A phenylalanine, set just after a proline in a loop, marks the site where a nanobody is modelled against an AlpA family phage regulatory protein from Betaproteobacteria. Helices and several arginines surround it. All structures here are computed, and every statement about binding is a prediction from a modelled interface, not a measurement.

Target sequence: MEHKPIDFDKLSDDAFVREADLVRSRRRTAAAPVLPFSSPTLWRLVARRAFPQPHRLAGRITAWNVGEVRAWLRDTRSSDPRRCKAKGR

Starting nanobody: QVQLQESGGGLVQAGGSLRLSCAASGSISSDLTITWYRQAPGKQREWVATMETGLPPDYASSVEGRFTLSRDNAKNTVYLQMNSLKPEDTAVYYCNLFQDIRLYWGQGTQVTVSS

Structure prediction before any mutation:
Amino acid sequence: MEHKPIDFDKLSDDAFVREADLVRSRRRTAAAPVLPFSSPTLWRLVARRAFPQPHRLAGRITAWNVGEVRAWLRDTRSSDPRRCKAKGR
Amino acid sequence: QVQLQESGGGLVQAGGSLRLSCAASGSISSDLTITWYRQAPGKQREWVATMETGLPPDYASSVEGRFTLSRDNAKNTVYLQMNSLKPEDTAVYYCNLFQDIRLYWGQGTQVTVSS
Repeated sequence: MEHKPIDFDKLSDDAFVREADLVRSRRRTAAAPVLPFSSPTLWRLVARRAFPQPHRLAGRITAWNVGEVRAWLRDTRSSDPRRCKAKGR
Repeated sequence: QVQLQESGGGLVQAGGSLRLSCAASGSISSDLTITWYRQAPGKQREWVATMETGLPPDYASSVEGRFTLSRDNAKNTVYLQMNSLKPEDTAVYYCNLFQDIRLYWGQGTQVTVSS
């Protein structure tokens, strides 16, 4: 509640983001989150190794590498060479 | 492979109702996430509502109490019932499906709410 959502598209690939920056948070209702699914789904995918694993940063902070998340998004959104958002599909 | 088609948009007066449909064709998983987004010209895309297998539906605060998600499994279709529409609800509404570690998008359907 204390900060606005970060602009994921402006971050470097070396940056790290927290769960609240990736999935829908009850405190951030206006902007579309990076991922379409909820926190329970995020953690289920992590457990199955179907989403990038989080990193433990100094002081036990759980965070995700932006470059790894971007790579995951590319792989999941465009597995069809004709792109998943093509009109008329 | 899955194809999504939104429908049900149109022009409606403030206070009116519309029901949007997101129909999925192809192989549909029993474990999926359907999300509605909307985007007005010149504005950032906004999250509207999400239905996930095994979880209750969730809504953005701006639409809670006015919009309701439902699903017809026999038709592989998710509905967004939009009541008490306001001019601020004017946007193109997009359906997103996440299943089997794949993201699918529909083309969008225009909703216009006149004052």

Numbering is sequential along each chain and follows no antibody scheme. That phenylalanine is target F37. Each variant is made from the incumbent, the best design so far, and compared with it.

## Variant 1: T35→I

The T35→I variant is predicted to lose much of its affinity. In CDR1, T35 hydrogen-bonds to the backbone of target P36, whereas the isoleucine variant yields no reliable model of the complex. Isoleucine is larger and has no hydroxyl, so crowding or the missing bond could be responsible.

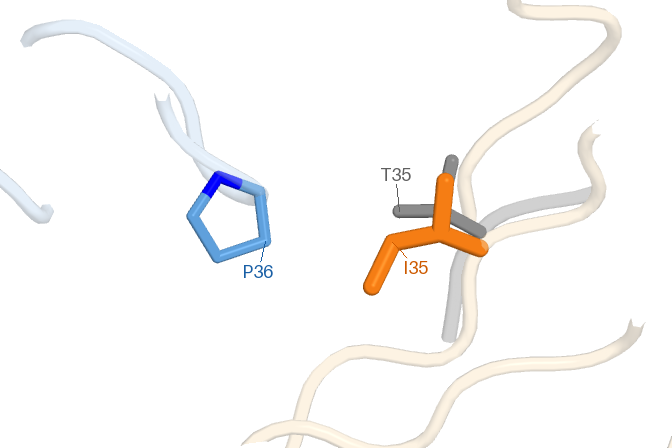
Binder T35→I beside target P36, with the old side chain gray, the new one orange and target residues blue. Dashes in these pictures mark polar contacts in a single prediction; only those that persist from model to model count as bonds in the text.

## Variant 2: F98→L

F98→L probably impairs binding severely. The CDR3 phenylalanine rests against a hydrophobic cluster of target F37, L45 and W72. With leucine, the binder finds no convincing placement, which suggests that a smaller, nonaromatic side chain cannot fill this site.

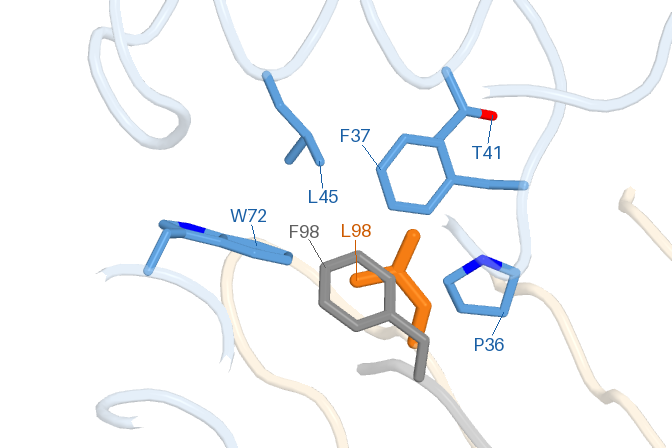
Binder F98→L with target P36, F37, T41, L45 and W72.

## Variant 3: R102→K

Under R102→K, the interface is expected to become stronger. The CDR3 arginine hydrogen-bonds to target S79, while lysine keeps the positive charge but only grazes target D75, T76 and S79. These contacts do not explain the gain. The variant becomes the incumbent.

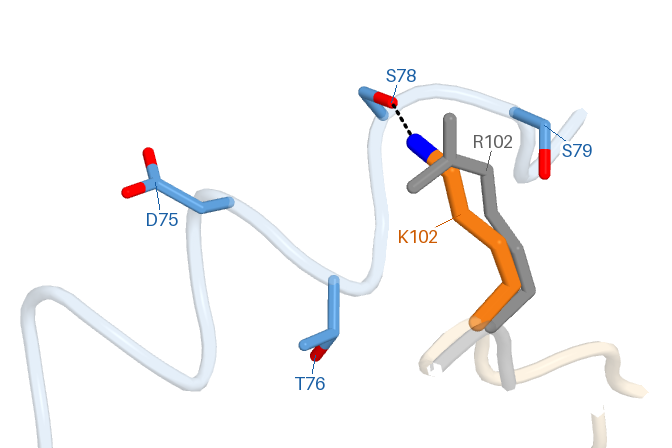
Binder R102→K with target D75, T76, S78 and S79.

## Variant 4: K102→E

In the K102→E variant, the modelled interaction is greatly weakened. The light contacts of lysine with target D75, T76 and S79 dwindle to a brush with T76. A negative charge plausibly sits badly near the acidic D75 and the carbonyl oxygens at the end of its helix.

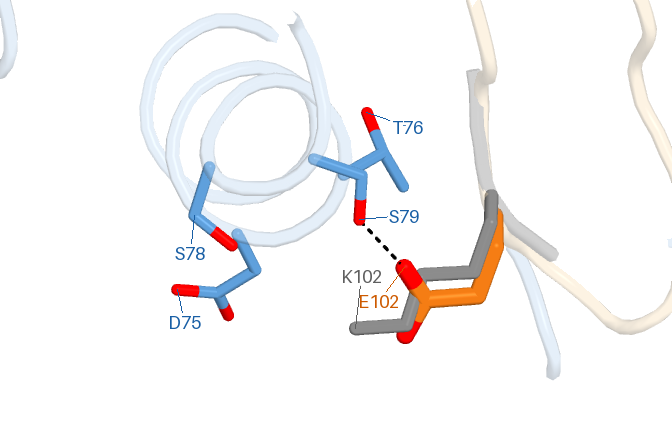
Binder K102→E with target D75, T76, S78 and S79.

## Variant 5: N96→Y

Between N96→Y and the incumbent, predicted binding favors the incumbent. N96, in CDR3, skims target P36, and tyrosine makes no consistent target contact. Binder T35 gains packing against P36, but binder L103 loses its packing against target T76. The large ring may displace its neighbors without adding anything itself.

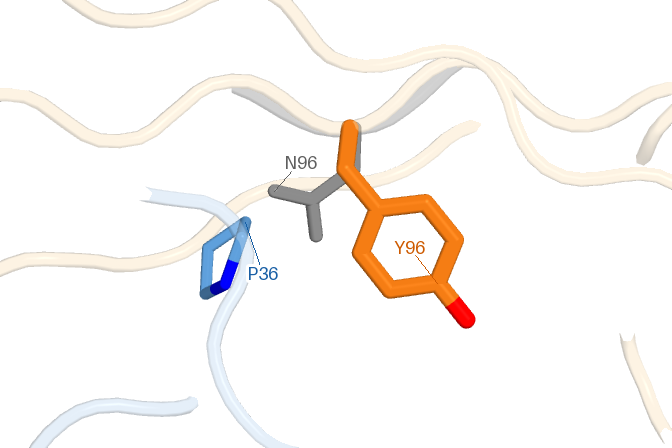
Binder N96→Y beside target P36.

## Variant 6: F98→W

The F98→W variant suffers a large loss of predicted affinity. Where phenylalanine nestles against target F37, L45 and W72, tryptophan gives no dependable complex. Since the smaller leucine also fares badly, the cluster appears to select for size and shape as well as hydrophobicity.

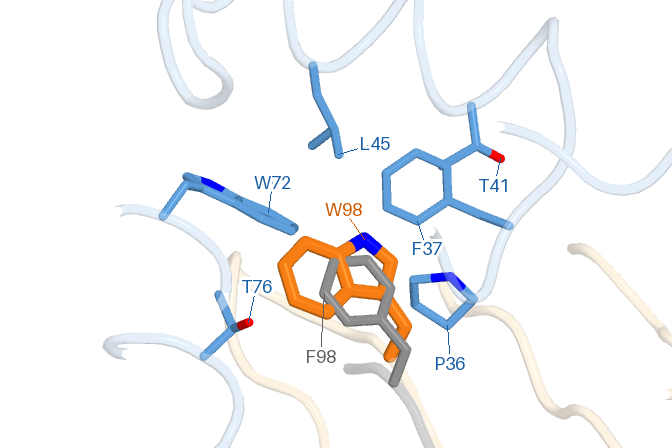
Binder F98→W with target P36, F37, T41, L45, W72 and T76.

## Variant 7: L103→W

L103→W probably does serious harm to binding. The CDR3 leucine lies against target P36, T76 and R77, and its backbone hydrogen-bonds to that of T76. The tryptophan variant settles into no trustworthy arrangement, perhaps because its broad, rigid ring obstructs this close approach of the backbones.

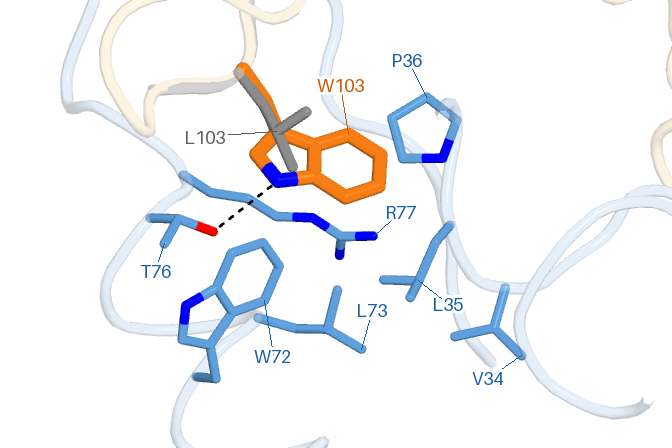
Binder L103→W with target V34, L35, P36, W72, L73, T76 and R77.

## Variant 8: L103→F

Under L103→F, the interface is predicted to become far weaker. The leucine contacts with target P36, T76 and R77 again give way to an uncertain model. Even the smaller ring seems a poor fit here.

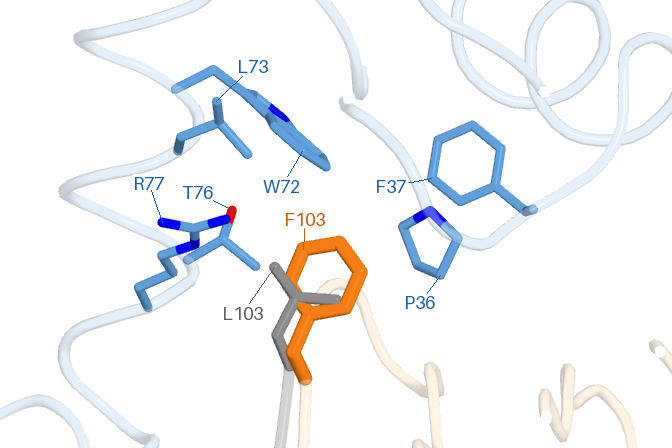
Binder L103→F with target P36, F37, W72, L73, T76 and R77.

## Variant 9: P57→L

In the P57→L variant, the computed interaction is strengthened. Neither proline nor leucine at this CDR2 position keeps a contact with the target, but binder E52 picks up packing against target F37. Removing the proline may let CDR2 settle differently, an indirect effect that remains an inference. The new incumbent carries L57 and K102.

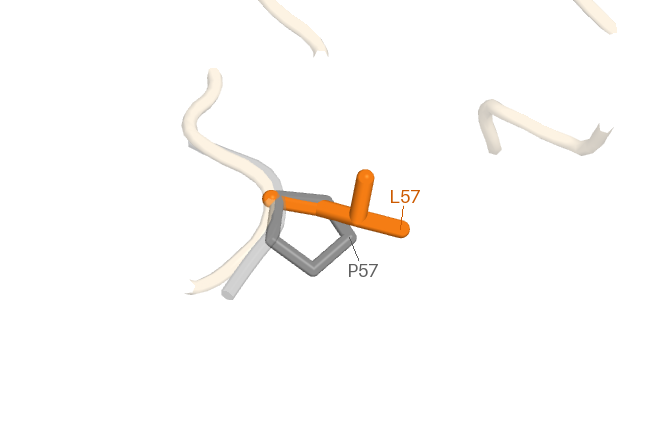
Binder P57→L, with no target residue near enough to be drawn.

## Variant 10: F98→L with L57 present

Set against the new incumbent, F98→L is at a large predicted disadvantage. Phenylalanine still lies against target F37, L45 and W72, and leucine again leaves the complex poorly defined. The CDR2 replacement does not appear to ease the need for this ring.

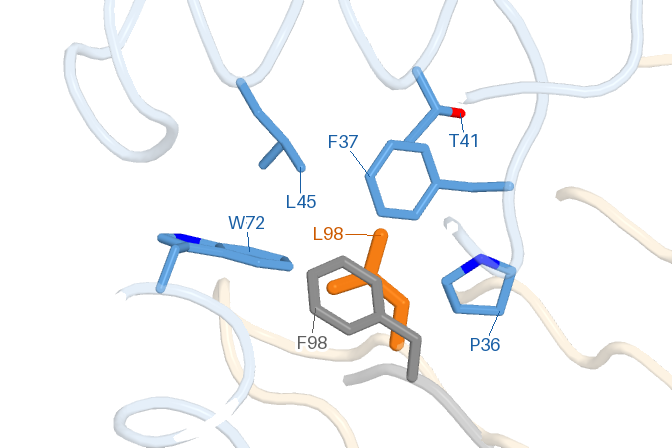
Binder F98→L with target P36, F37, T41, L45 and W72.

## Variant 11: L103→F with L57 present

The L103→F variant is again predicted to lose affinity, though less steeply than before. Phenylalanine retains the packing of leucine against target P36 and T76 and the backbone bonds to T76 and S78, and also reaches W72 and L73. Binder Y94 and W105 gain contacts with target P81 and S79, respectively.

However, binder R45 now lies near the like-charged target R82. That repulsion, or strain in accommodating the ring, may outweigh the extra contacts.

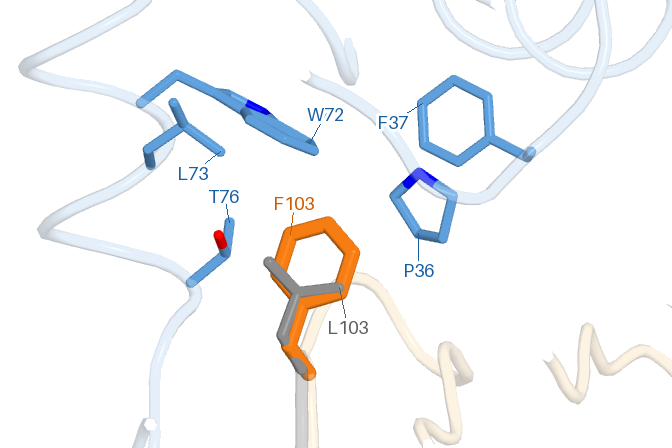
Binder L103→F with target P36, F37, W72, L73 and T76.

## Variant 12: K102→H

K102→H probably weakens binding sharply. Lysine lightly touches target T76 and S79, while histidine, shorter and mostly neutral, brushes only T76. In addition, binder W47 loses its packing against target P33, and binder D58 against target R24. These distant losses suggest a shift in how the whole nanobody sits.

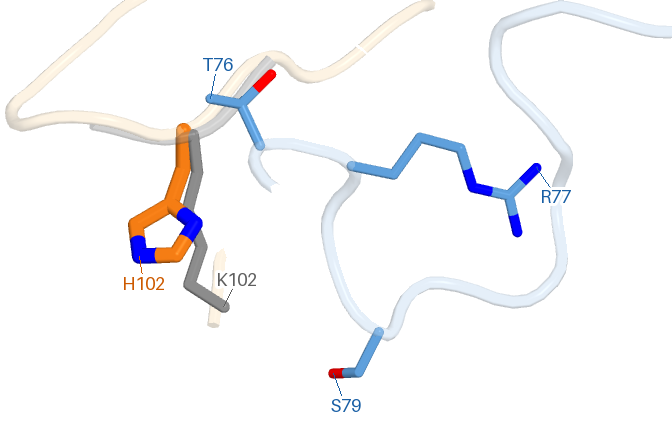
Binder K102→H with target T76, R77 and S79.

## Variant 13: L103→R

Under L103→R, the modelled interface becomes stronger. The backbone bonds to target T76 and S78 persist. Arginine gives up the packing of leucine against target P36 and T76, but lies along L73 and hydrogen-bonds to the L73 backbone and to T76. Binder K102 now bonds to the backbone of target D75 and rests against T76.

A flexible side chain with hydrogen-bond donors seems to suit this helix end better than a ring does. The gain comes despite the nearby positive charge of target R77 and the loss of packing between binder W47 and target P33. R103 joins L57 and K102 in the incumbent.

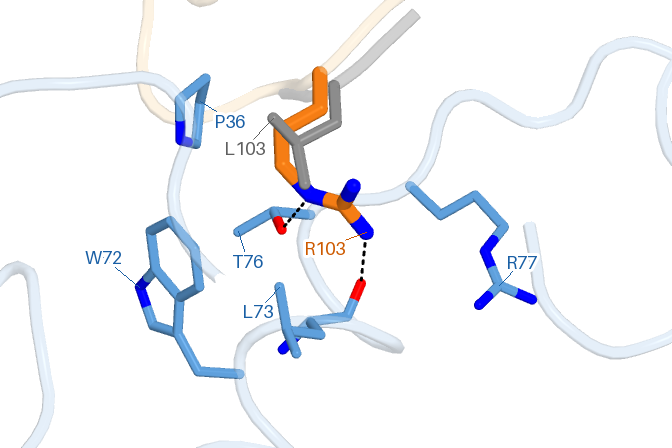
Binder L103→R with target P36, W72, L73, T76 and R77.

## Variant 14: T33→Q

In the T33→Q variant, the predicted interaction is much weakened. The CDR1 threonine sits against target F37, and with glutamine no credible complex emerges. The longer, polar side chain may not fit where compact threonine meets the ring.

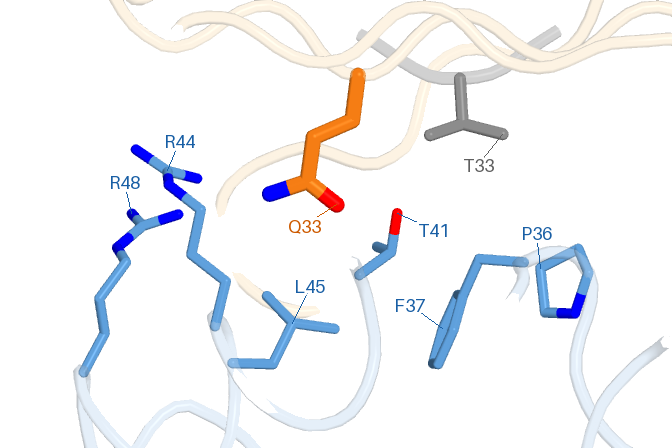
Binder T33→Q with target P36, F37, T41, R44, L45 and R48.

## Variant 15: D31→E

D31→E and the incumbent are about tied in predicted binding. The CDR1 aspartate forms a salt bridge with target R44, and the longer glutamate pairs instead with R48, one helical turn along. One bridge apparently substitutes for the other. The incumbent keeps D31.

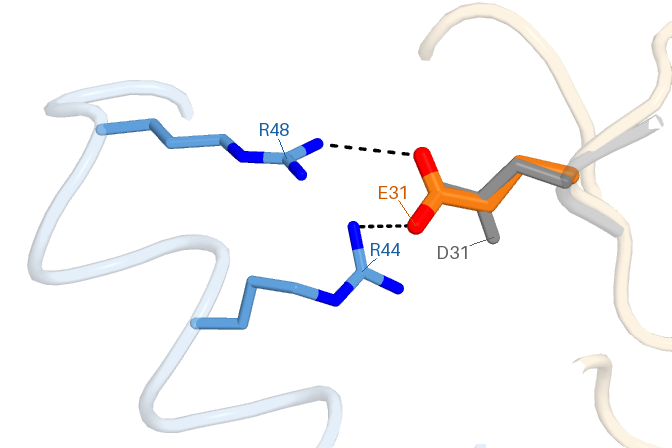
Binder D31→E with target R44 and R48.

## Variant 16: K102→A

The K102→A variant is expected to lose affinity. Lysine hydrogen-bonds to the backbone of target D75 and lies against T76, whereas alanine only just reaches T76. With the glutamate and histidine results, this points to a preference for a long, positive side chain. It does not explain the edge of lysine over arginine, or why alanine costs less than histidine.

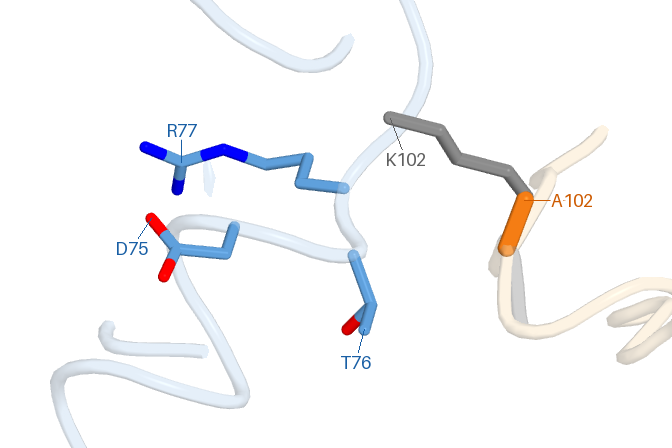
Binder K102→A with target D75, T76 and R77.

## The final design

The best design is variant 13, which carries P57→L, R102→K and L103→R. Its interface is modelled with confidence, and its predicted binding is far better than that of the starting nanobody.

Final nanobody: QVQLQESGGGLVQAGGSLRLSCAASGSISSDLTITWYRQAPGKQREWVATMETGLPLDYASSVEGRFTLSRDNAKNTVYLQMNSLKPEDTAVYYCNLFQDIKRYWGQGTQVTVSS

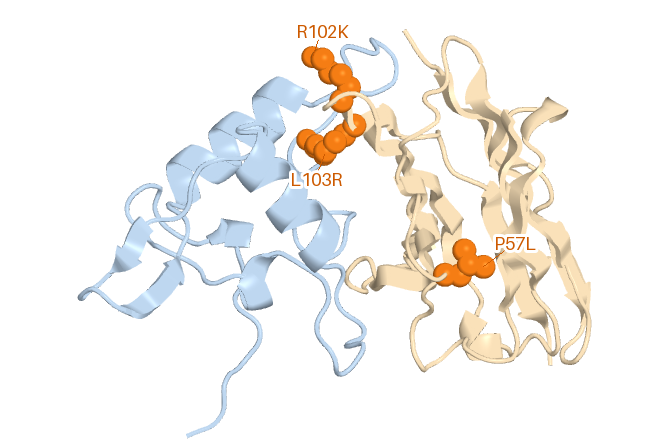
The final complex, with the target pale blue, the binder pale orange and side chains that differ from the start as orange spheres.

## What the predictions favor

At the center of the site, the predictions favor phenylalanine at binder position 98, against target F37, L45 and W72. They also favor compact threonines at 33, against target F37, and at 35, bonded to the P36 backbone, although only one alternative is tested at each.

At the helix end from target L73 to T76, they favor long, positive hydrogen-bond donors: lysine at binder 102 and arginine at 103. Either acidic residue serves at 31, facing target R44 or R48, and leucine is preferred to proline at 57 despite having no steady contact. In the final model, binder E52 and D58 form salt bridges with target R24, and E52 also hydrogen-bonds to S38 and T41, but no variant tests these positions.

The binder replacements to avoid, on these predictions, are leucine or tryptophan at 98, the larger glutamine at 33, isoleucine at 35 and tyrosine at 96, aromatic rings at 103, and glutamate, histidine or alanine at 102.